Scientist: The target is a 3',5'-cyclic-nucleotide phosphodiesterase from Pseudomonadota, and the binder is a nanobody, numbered sequentially along its chain.

The target sequence is: MKRLFTAMASAALFAAAGSAMAQEEYNTVPAGDAQYRQCLTRVNNLYTGGDERSPIRGQNKAQAYCTCLWNETPEDFKGNLSKFADSERGKKLDRICTKYSAWD

The starting nanobody is: QLQLVESGGGLVQPGGSLRLSCEASGSNAIILLMAWYRQAPGKQRELVAWITYGGKINYADSVKGRFTISRDNAKNTVYLQMNSLRPEDTAIYYCAAKTFLGGIIEDHWGKGTPVTVSS

Backbone model:
């Protein structure tokens, strides 16, 4: 079961399917993840346009931005991901994830 | 264009170790995620491990505790330390990367490096 959920690709064209699997892994956040939800709340309170479509299929700009931060923020950081992105440690990740979500 | 070049594969006895490397070059793209996949003869390609730019890691259950993924962002290089190798680890190991450049997100694949674990 886990291997099916980790997006194992079919054989012959698995290079292209493997590309889809790598993208699915990056865009997947466990349901109910507290840091992700707190990030969504904070960015939607601070900024406009979060409900617009992003380049990431199935995600709006706030979702793509916070998913990017979730994947990129160090695992030992337990606070709000959006606050990390405002910090000196997080400035580069803020720029990366803003571009990733196309939230300009 | 981004190129991924794997190295470090070879023939090793059961219980042995190998260290794979994959260097990304030829682009100014930001490399968000790097991953190792493997494909054994007659089997589907499967994920082994991935690591993000920020250092978040995931392993397949079959390799947890035996394999270690790491990354040097300054060199755009990902590594896979494979310990306690078993015959079932025999496969072609592929490096993959998710990149970002100019608002475009792309996936890239290396050509693979063969690993054979055999007495």
């Amino acid at each position: 079961m886990k291997r099916l959920f980790t997006a194992m690709a079919s054989a012959a064209l698995f290079a292209a399917a493997g590309s889809a699997m790598a993208q699915e892994e990056y865009n997947t956040v466990p349901a109910g993840d507290a840091q992700y939800r707190q990030c969504l709340t904070r960015v939607n309170n601070l900024y406009t346009g979060g409900d617009e479509r992003s380049p990431i299929r199935g995600q709006n700009k706030a979702q793509a931005y916070c998913t990017c931060l979730w994947n990129e923020t160090p695992e030992d950081f337990k606070g709000n991901l959006s606050k990390f992105a405002d910090s000196e440690r997080g400035k580069k990740l803020d720029r990366i994830c803003t571009k990733y979500s196309a939230w300009d | 264009q981004l190129q991924l070049v794997e190295s470090g594969g070879g023939l090793v006895q059961p219980g042995g170790s190998l260290r794979l490397s994959c260097e990304a070059s030829g682009s100014n793209a930001i490399i968000l995620l790097m991953a190792w996949y493997r494909q054994a003869p007659g089997k589907q390609r499967e994920l082994v491990a991935w690591i993000t730019y920020g250092g978040k890691i995931n392993y397949a259950d079959s390799v947890k505790g035996r394999f270690t993924i790491s990354r040097d962002n300054a060199k755009n290089t990902v590594y896979l330390q494979m310990n306690s190798l078993r015959p079932e680890d025999t496969a072609i190991y592929y490096c993959a990367a998710k990149t970002f450049l100019g608002g475009i997100i792309e996936d890239h694949w290396g050509k693979g490096t063969p690993v054979t674990v055999s007495s």

What does the site look like?

Colleague: It is mostly helical, taking in target residues from G18 to N27, W70 to E75 and K92 to Y100, plus loop residues P55 and I56. Every structure and outcome here is a computed prediction, with no measurement behind it.

Scientist: The first candidate has L to N at position 32 in CDR1, where leucine rests against target Y26 and Y100. How would you describe the impact on binding?

Colleague: Negative, the prediction says. No reliable pose emerges, but a polar amide probably suits those aromatic rings less than leucine does.

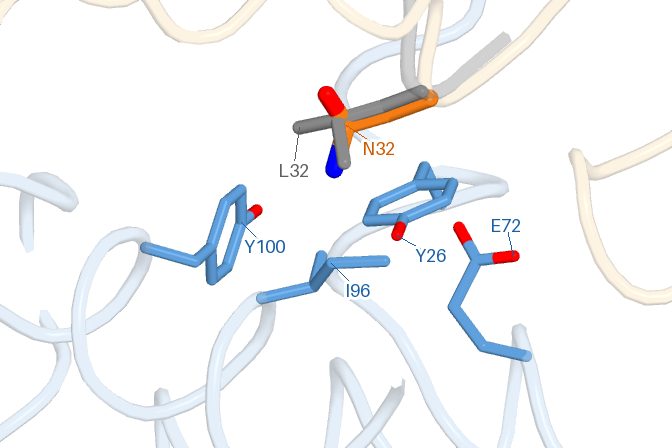
L to N at position 32 near target Y26 and Y100, with the old side chain gray, the new one orange and target residues blue. The close-ups each come from a single predicted structure, whose polar contacts are dashed; the text follows the consensus of the predictions, so the two can differ.

Scientist: In CDR2, K56 lies against target W70, N71 and E75. Might K to M at position 56 bind more poorly?

Colleague: Yes, poorer binding is expected. The binder's placement is uncertain, though losing a positive charge near acidic E75 is a plausible cause.

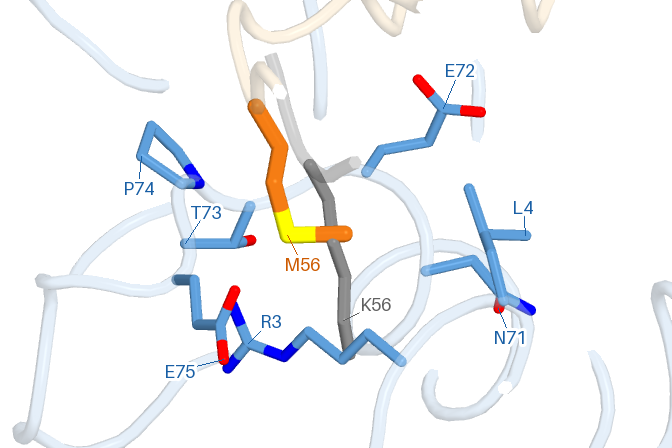
K to M at position 56, near target N71, E72 and E75.

Scientist: N58 in CDR2 only grazes target E25. True or false: N to K at position 58 would cost some binding.

Colleague: False; it is predicted to gain binding. Lysine forms a salt bridge with E25, so its reach and charge likely help. This becomes the parent sequence.

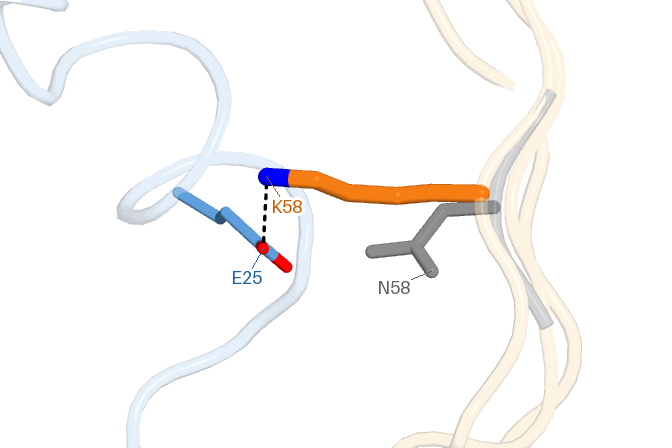
N to K at position 58, beside target E25.

Scientist: In CDR3, K98 contacts target Q23 and Y26 and hydrogen-bonds to the Q23 backbone. What is the impact of K to L at position 98?

Colleague: Positive, as modelled, and it is carried forward. Leucine touches target A22, Q23 and Y26, while binder D107 gains a backbone bond to Q23, although a few contacts elsewhere disappear. This patch seems to prefer a hydrophobic side chain to a charged one.

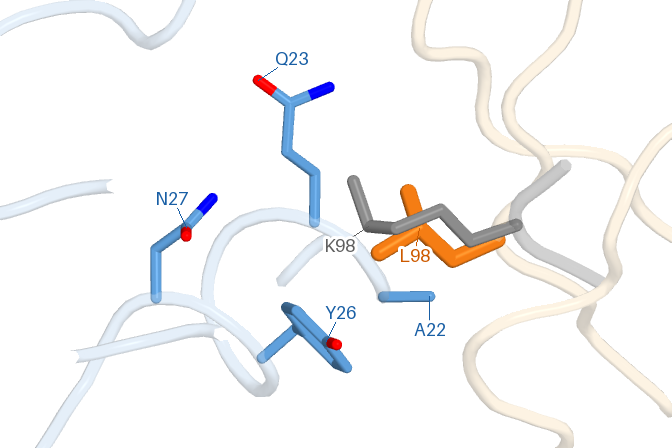
K to L at position 98, with target A22, Q23 and Y26.

Scientist: Consider L to N at position 33, Y to D at position 53 and D to F at position 107 together. L33 in CDR1 touches target Y26, and Y53 in CDR2 hydrogen-bonds to target E72 and K92. D107 in CDR3 meets target A22 and the Q23 backbone. Might binding be poorer?

Colleague: Yes, much poorer binding is expected. N33 keeps its contact and F107 lies against A22 and Q23, but D53 hardly reaches E72. The pose shifts, and binder L32 loses both target tyrosines. An acid near E72 may be repelled, but no single substitution can take the blame.

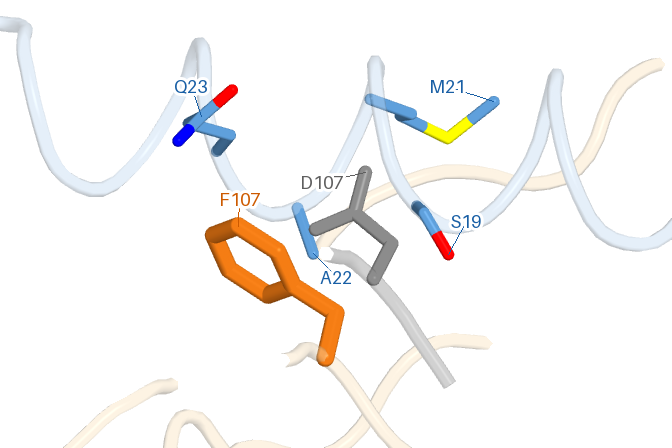
D to F at position 107, with target S19, M21, A22 and Q23.

Scientist: In the parent sequence, K56 now has a salt bridge to target E75 while touching W70 and N71. True or false: K to V at position 56 would cost binding.

Colleague: True, a loss is predicted. Valine touches target N71, E72 and E75, but misses W70 and cannot form the salt bridge, which probably matters.

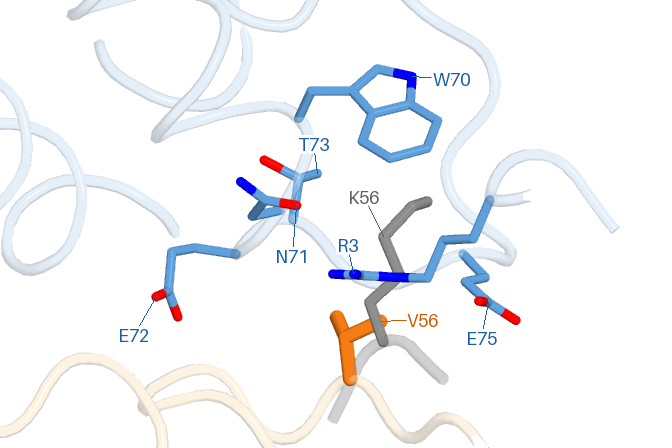
K to V at position 56, with target W70, N71, E72 and E75.

Scientist: How would you describe D to I at position 107, replacing the aspartate that touches target A22 and bonds to the Q23 backbone?

Colleague: Unfavorable, in the prediction. Isoleucine contacts target S19 instead. Its side chain cannot accept a hydrogen bond, which may be what this stretch of backbone needs.

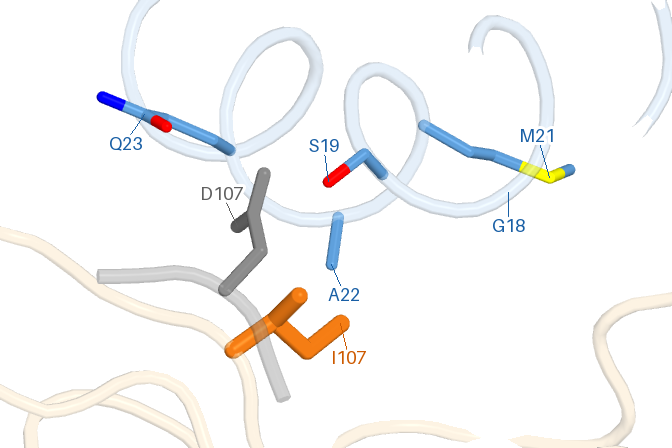
D to I at position 107, with target S19, A22 and Q23.

Scientist: Might K to F at position 56 weaken binding, given lysine's contacts with target W70, N71 and E75?

Colleague: Yes, far weaker binding is expected. Phenylalanine touches all three, but the salt bridge goes, and binder D107 loses target A22. A bulky ring apparently cannot stand in for the charge.

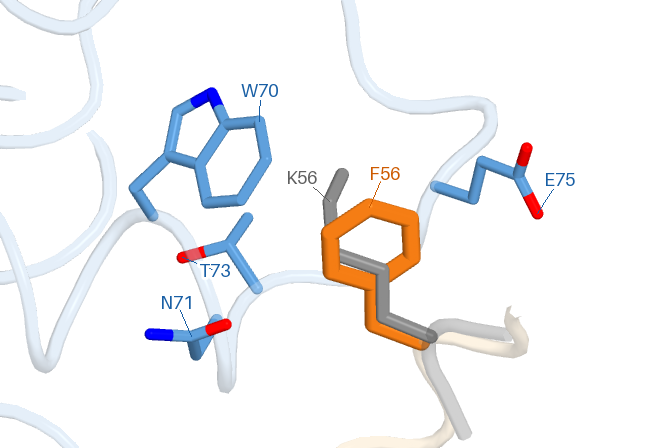
K to F at position 56, with target W70, N71 and E75.

Scientist: One CDR2 candidate combines T to H at position 52, K to M at position 56 and I to Y at position 57. T52 touches target Y26 and hydrogen-bonds to E72 and the N71 backbone. K56 pairs with target E75, which I57 only brushes. True or false: binding would suffer.

Colleague: True, and the predicted loss is large. There is no dependable pose to interpret. Methionine is already unfavorable alone, and histidine might crowd threonine's spot, but their shares cannot be separated.

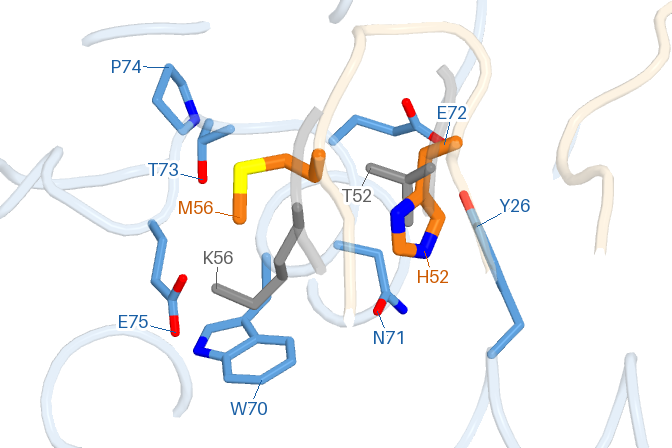
T to H at position 52 and K to M at position 56, with target Y26, N71, E72 and E75.

Scientist: In CDR3, take A to V at position 96, L to F at position 98 and I to T at position 105. A96 has no consistent contact, L98 touches target A22, Q23 and Y26, and I105 touches target Q23, I56 and Y100. What is the impact?

Colleague: Positive, by the prediction, so all three enter the parent sequence. V96 reaches target A22, F98 adds target Y100 to leucine's contacts, and T105 hydrogen-bonds to target Q23. Fuller packing with a polar partner for glutamine could explain it, though the credit belongs to the set.

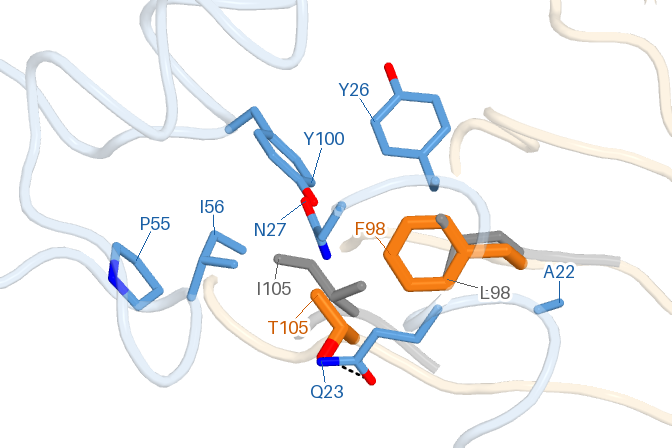
L to F at position 98 and I to T at position 105, with target A22, Q23, Y26 and Y100.

Scientist: Binder D107 now hydrogen-bonds to the target backbone from A20 through Q23. Might D to L at position 107 bind more poorly?

Colleague: Yes, that is expected. Leucine merely rests against Q23, and those bonds vanish. As with isoleucine, a hydrocarbon seems a poor replacement for a carboxylate that can accept bonds from backbone amides.

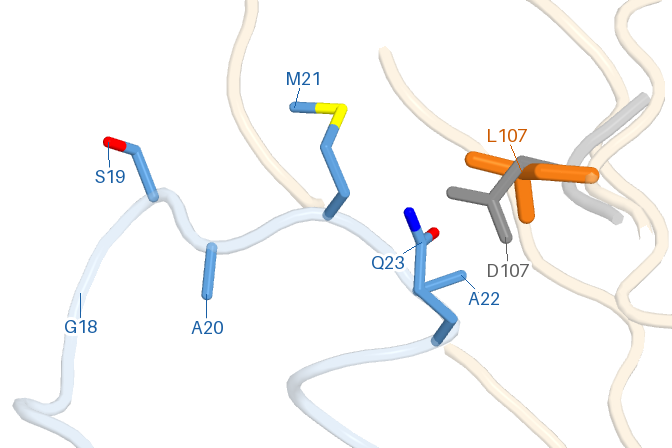
D to L at position 107, beside target G18 through Q23.

Scientist: True or false: L to V at position 32, shortening the side chain against target Y26 and Y100, would cost binding.

Colleague: True, modelled binding drops. Valine keeps Y26 but loses Y100, and binder L47 and W50 lose target E25. Taken with the asparagine result, this suggests that both reach and hydrophobicity matter.

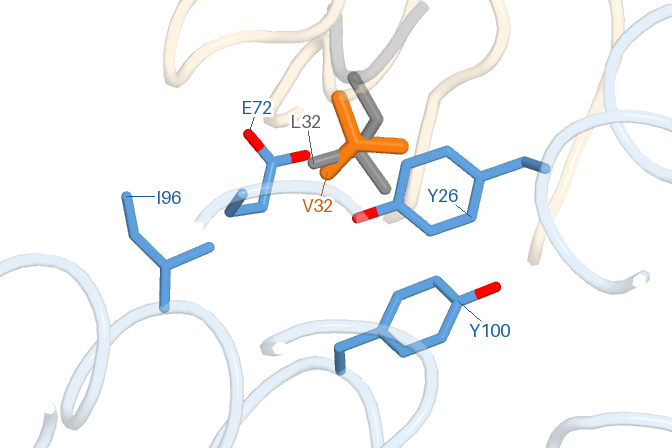
L to V at position 32, with target Y26 and Y100.

Scientist: What impact would K to W at position 56 have, where lysine sits against target W70, N71 and E75?

Colleague: A strongly negative one is predicted. Tryptophan keeps N71 and E75 but not W70, and binder L47 and W50 again lose target E25. Every uncharged replacement here fares worse, the aromatics especially, suggesting that bulk compounds the loss of charge.

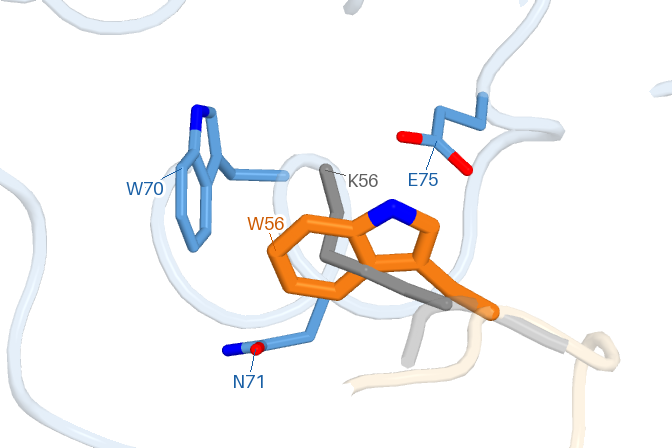
K to W at position 56, with target W70, N71 and E75.

Scientist: G55 in CDR2 makes no lasting target contact. Might G to H at position 55 bind more poorly?

Colleague: No; predicted binding is similar. Histidine finds no stable partner either, presumably why it is tolerated. The parent sequence keeps glycine.

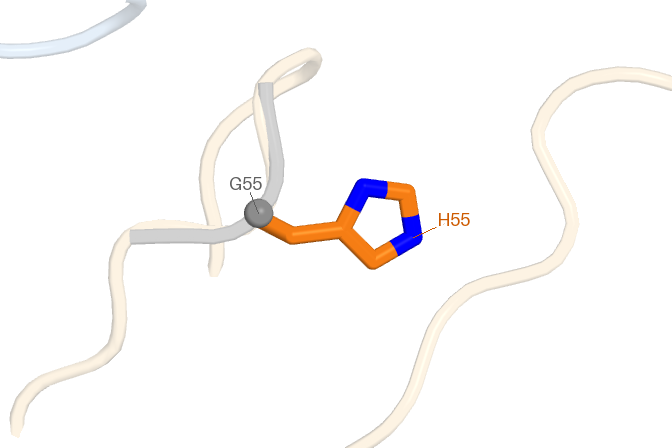
G to H at position 55, with no target residue close enough to draw.

Scientist: Now take W to Y at position 50 in CDR2, with F to I at position 98 and G to M at position 103 in CDR3. W50 hydrogen-bonds to target E25, F98 touches target A22, Q23, Y26 and Y100, and G103 skims target P55. True or false: some binding would be lost.

Colleague: True, as computed. Y50 touches E25 without the hydrogen bond, I98 misses Y100, and M103 reaches target A102. The losses may outweigh the new contact, but none is tested alone.

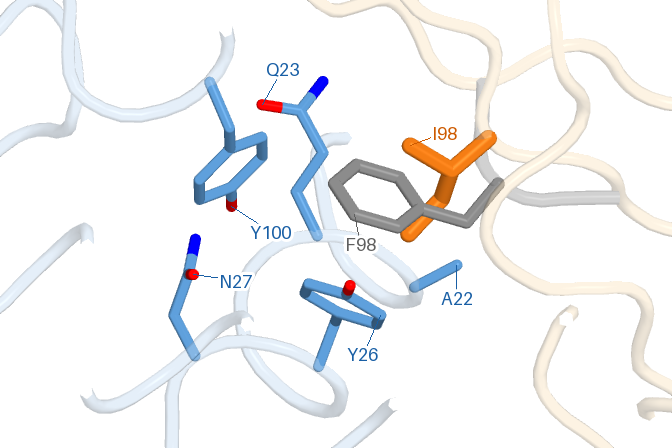
F to I at position 98, with target A22, Q23, Y26 and Y100.

Scientist: How would you describe G to Y at position 54, T to L at position 105 and D to I at position 107 together? The backbone of G54 in CDR2 bonds to target E72, T105 to target Q23, and D107 to the target backbone from A20 through Q23.

Colleague: Strongly negative, in the prediction. The pose shifts. Y54 keeps its bond and adds target L93, L105 meets target I56 and Y100, and I107 touches target M21 and Q23. The hydrogen bonds from positions 105 and 107 disappear, as does the one from binder T52 to target N71, and the added packing probably cannot compensate. Only the isoleucine is also tested alone, where it is unfavorable.

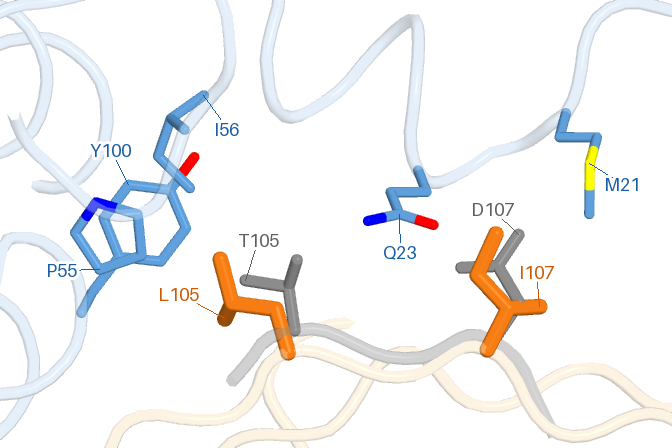
D to I at position 107 and T to L at position 105, with the old binder laid onto the new pose near target M21, Q23, I56 and Y100.

Scientist: Which candidate is best overall?

Colleague: The one carrying K58, V96, F98 and T105. It is predicted to bind far better than the start, with a confidently modelled interface.

Its sequence is: QLQLVESGGGLVQPGGSLRLSCEASGSNAIILLMAWYRQAPGKQRELVAWITYGGKIKYADSVKGRFTISRDNAKNTVYLQMNSLRPEDTAIYYCVAFTFLGGITEDHWGKGTPVTVSS

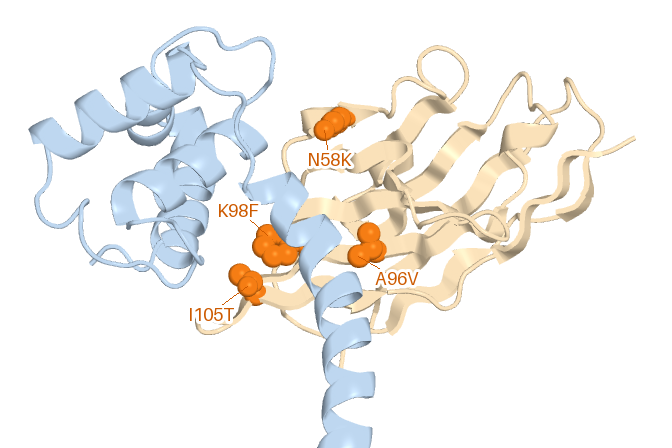
The whole final complex, with the target pale blue, the binder pale orange and side chains that differ from the start as orange spheres.

Scientist: So what does this target want from a binder?

Colleague: The predictions favor hydrophobic side chains long enough to span target Y26 and Y100, as binder L32 and F98 do. They favor lysine at position 58 for target E25 and at position 56 near target E75, and aspartate at position 107 for the target backbone from A20 through Q23. Binder V96, F98 and T105 are favored as a group, supplying packing around target A22 and a hydrogen bond to Q23. Binder W50, T52, Y53 and G54 add modelled hydrogen bonds to target E25, N71, E72 and K92, though their individual importance is untested.

The predictions argue against a shorter or polar side chain at position 32, uncharged and especially aromatic ones at position 56, and hydrophobic ones at position 107. On this surface, they favor adding packing while keeping the charged and hydrogen-bonding partners in place.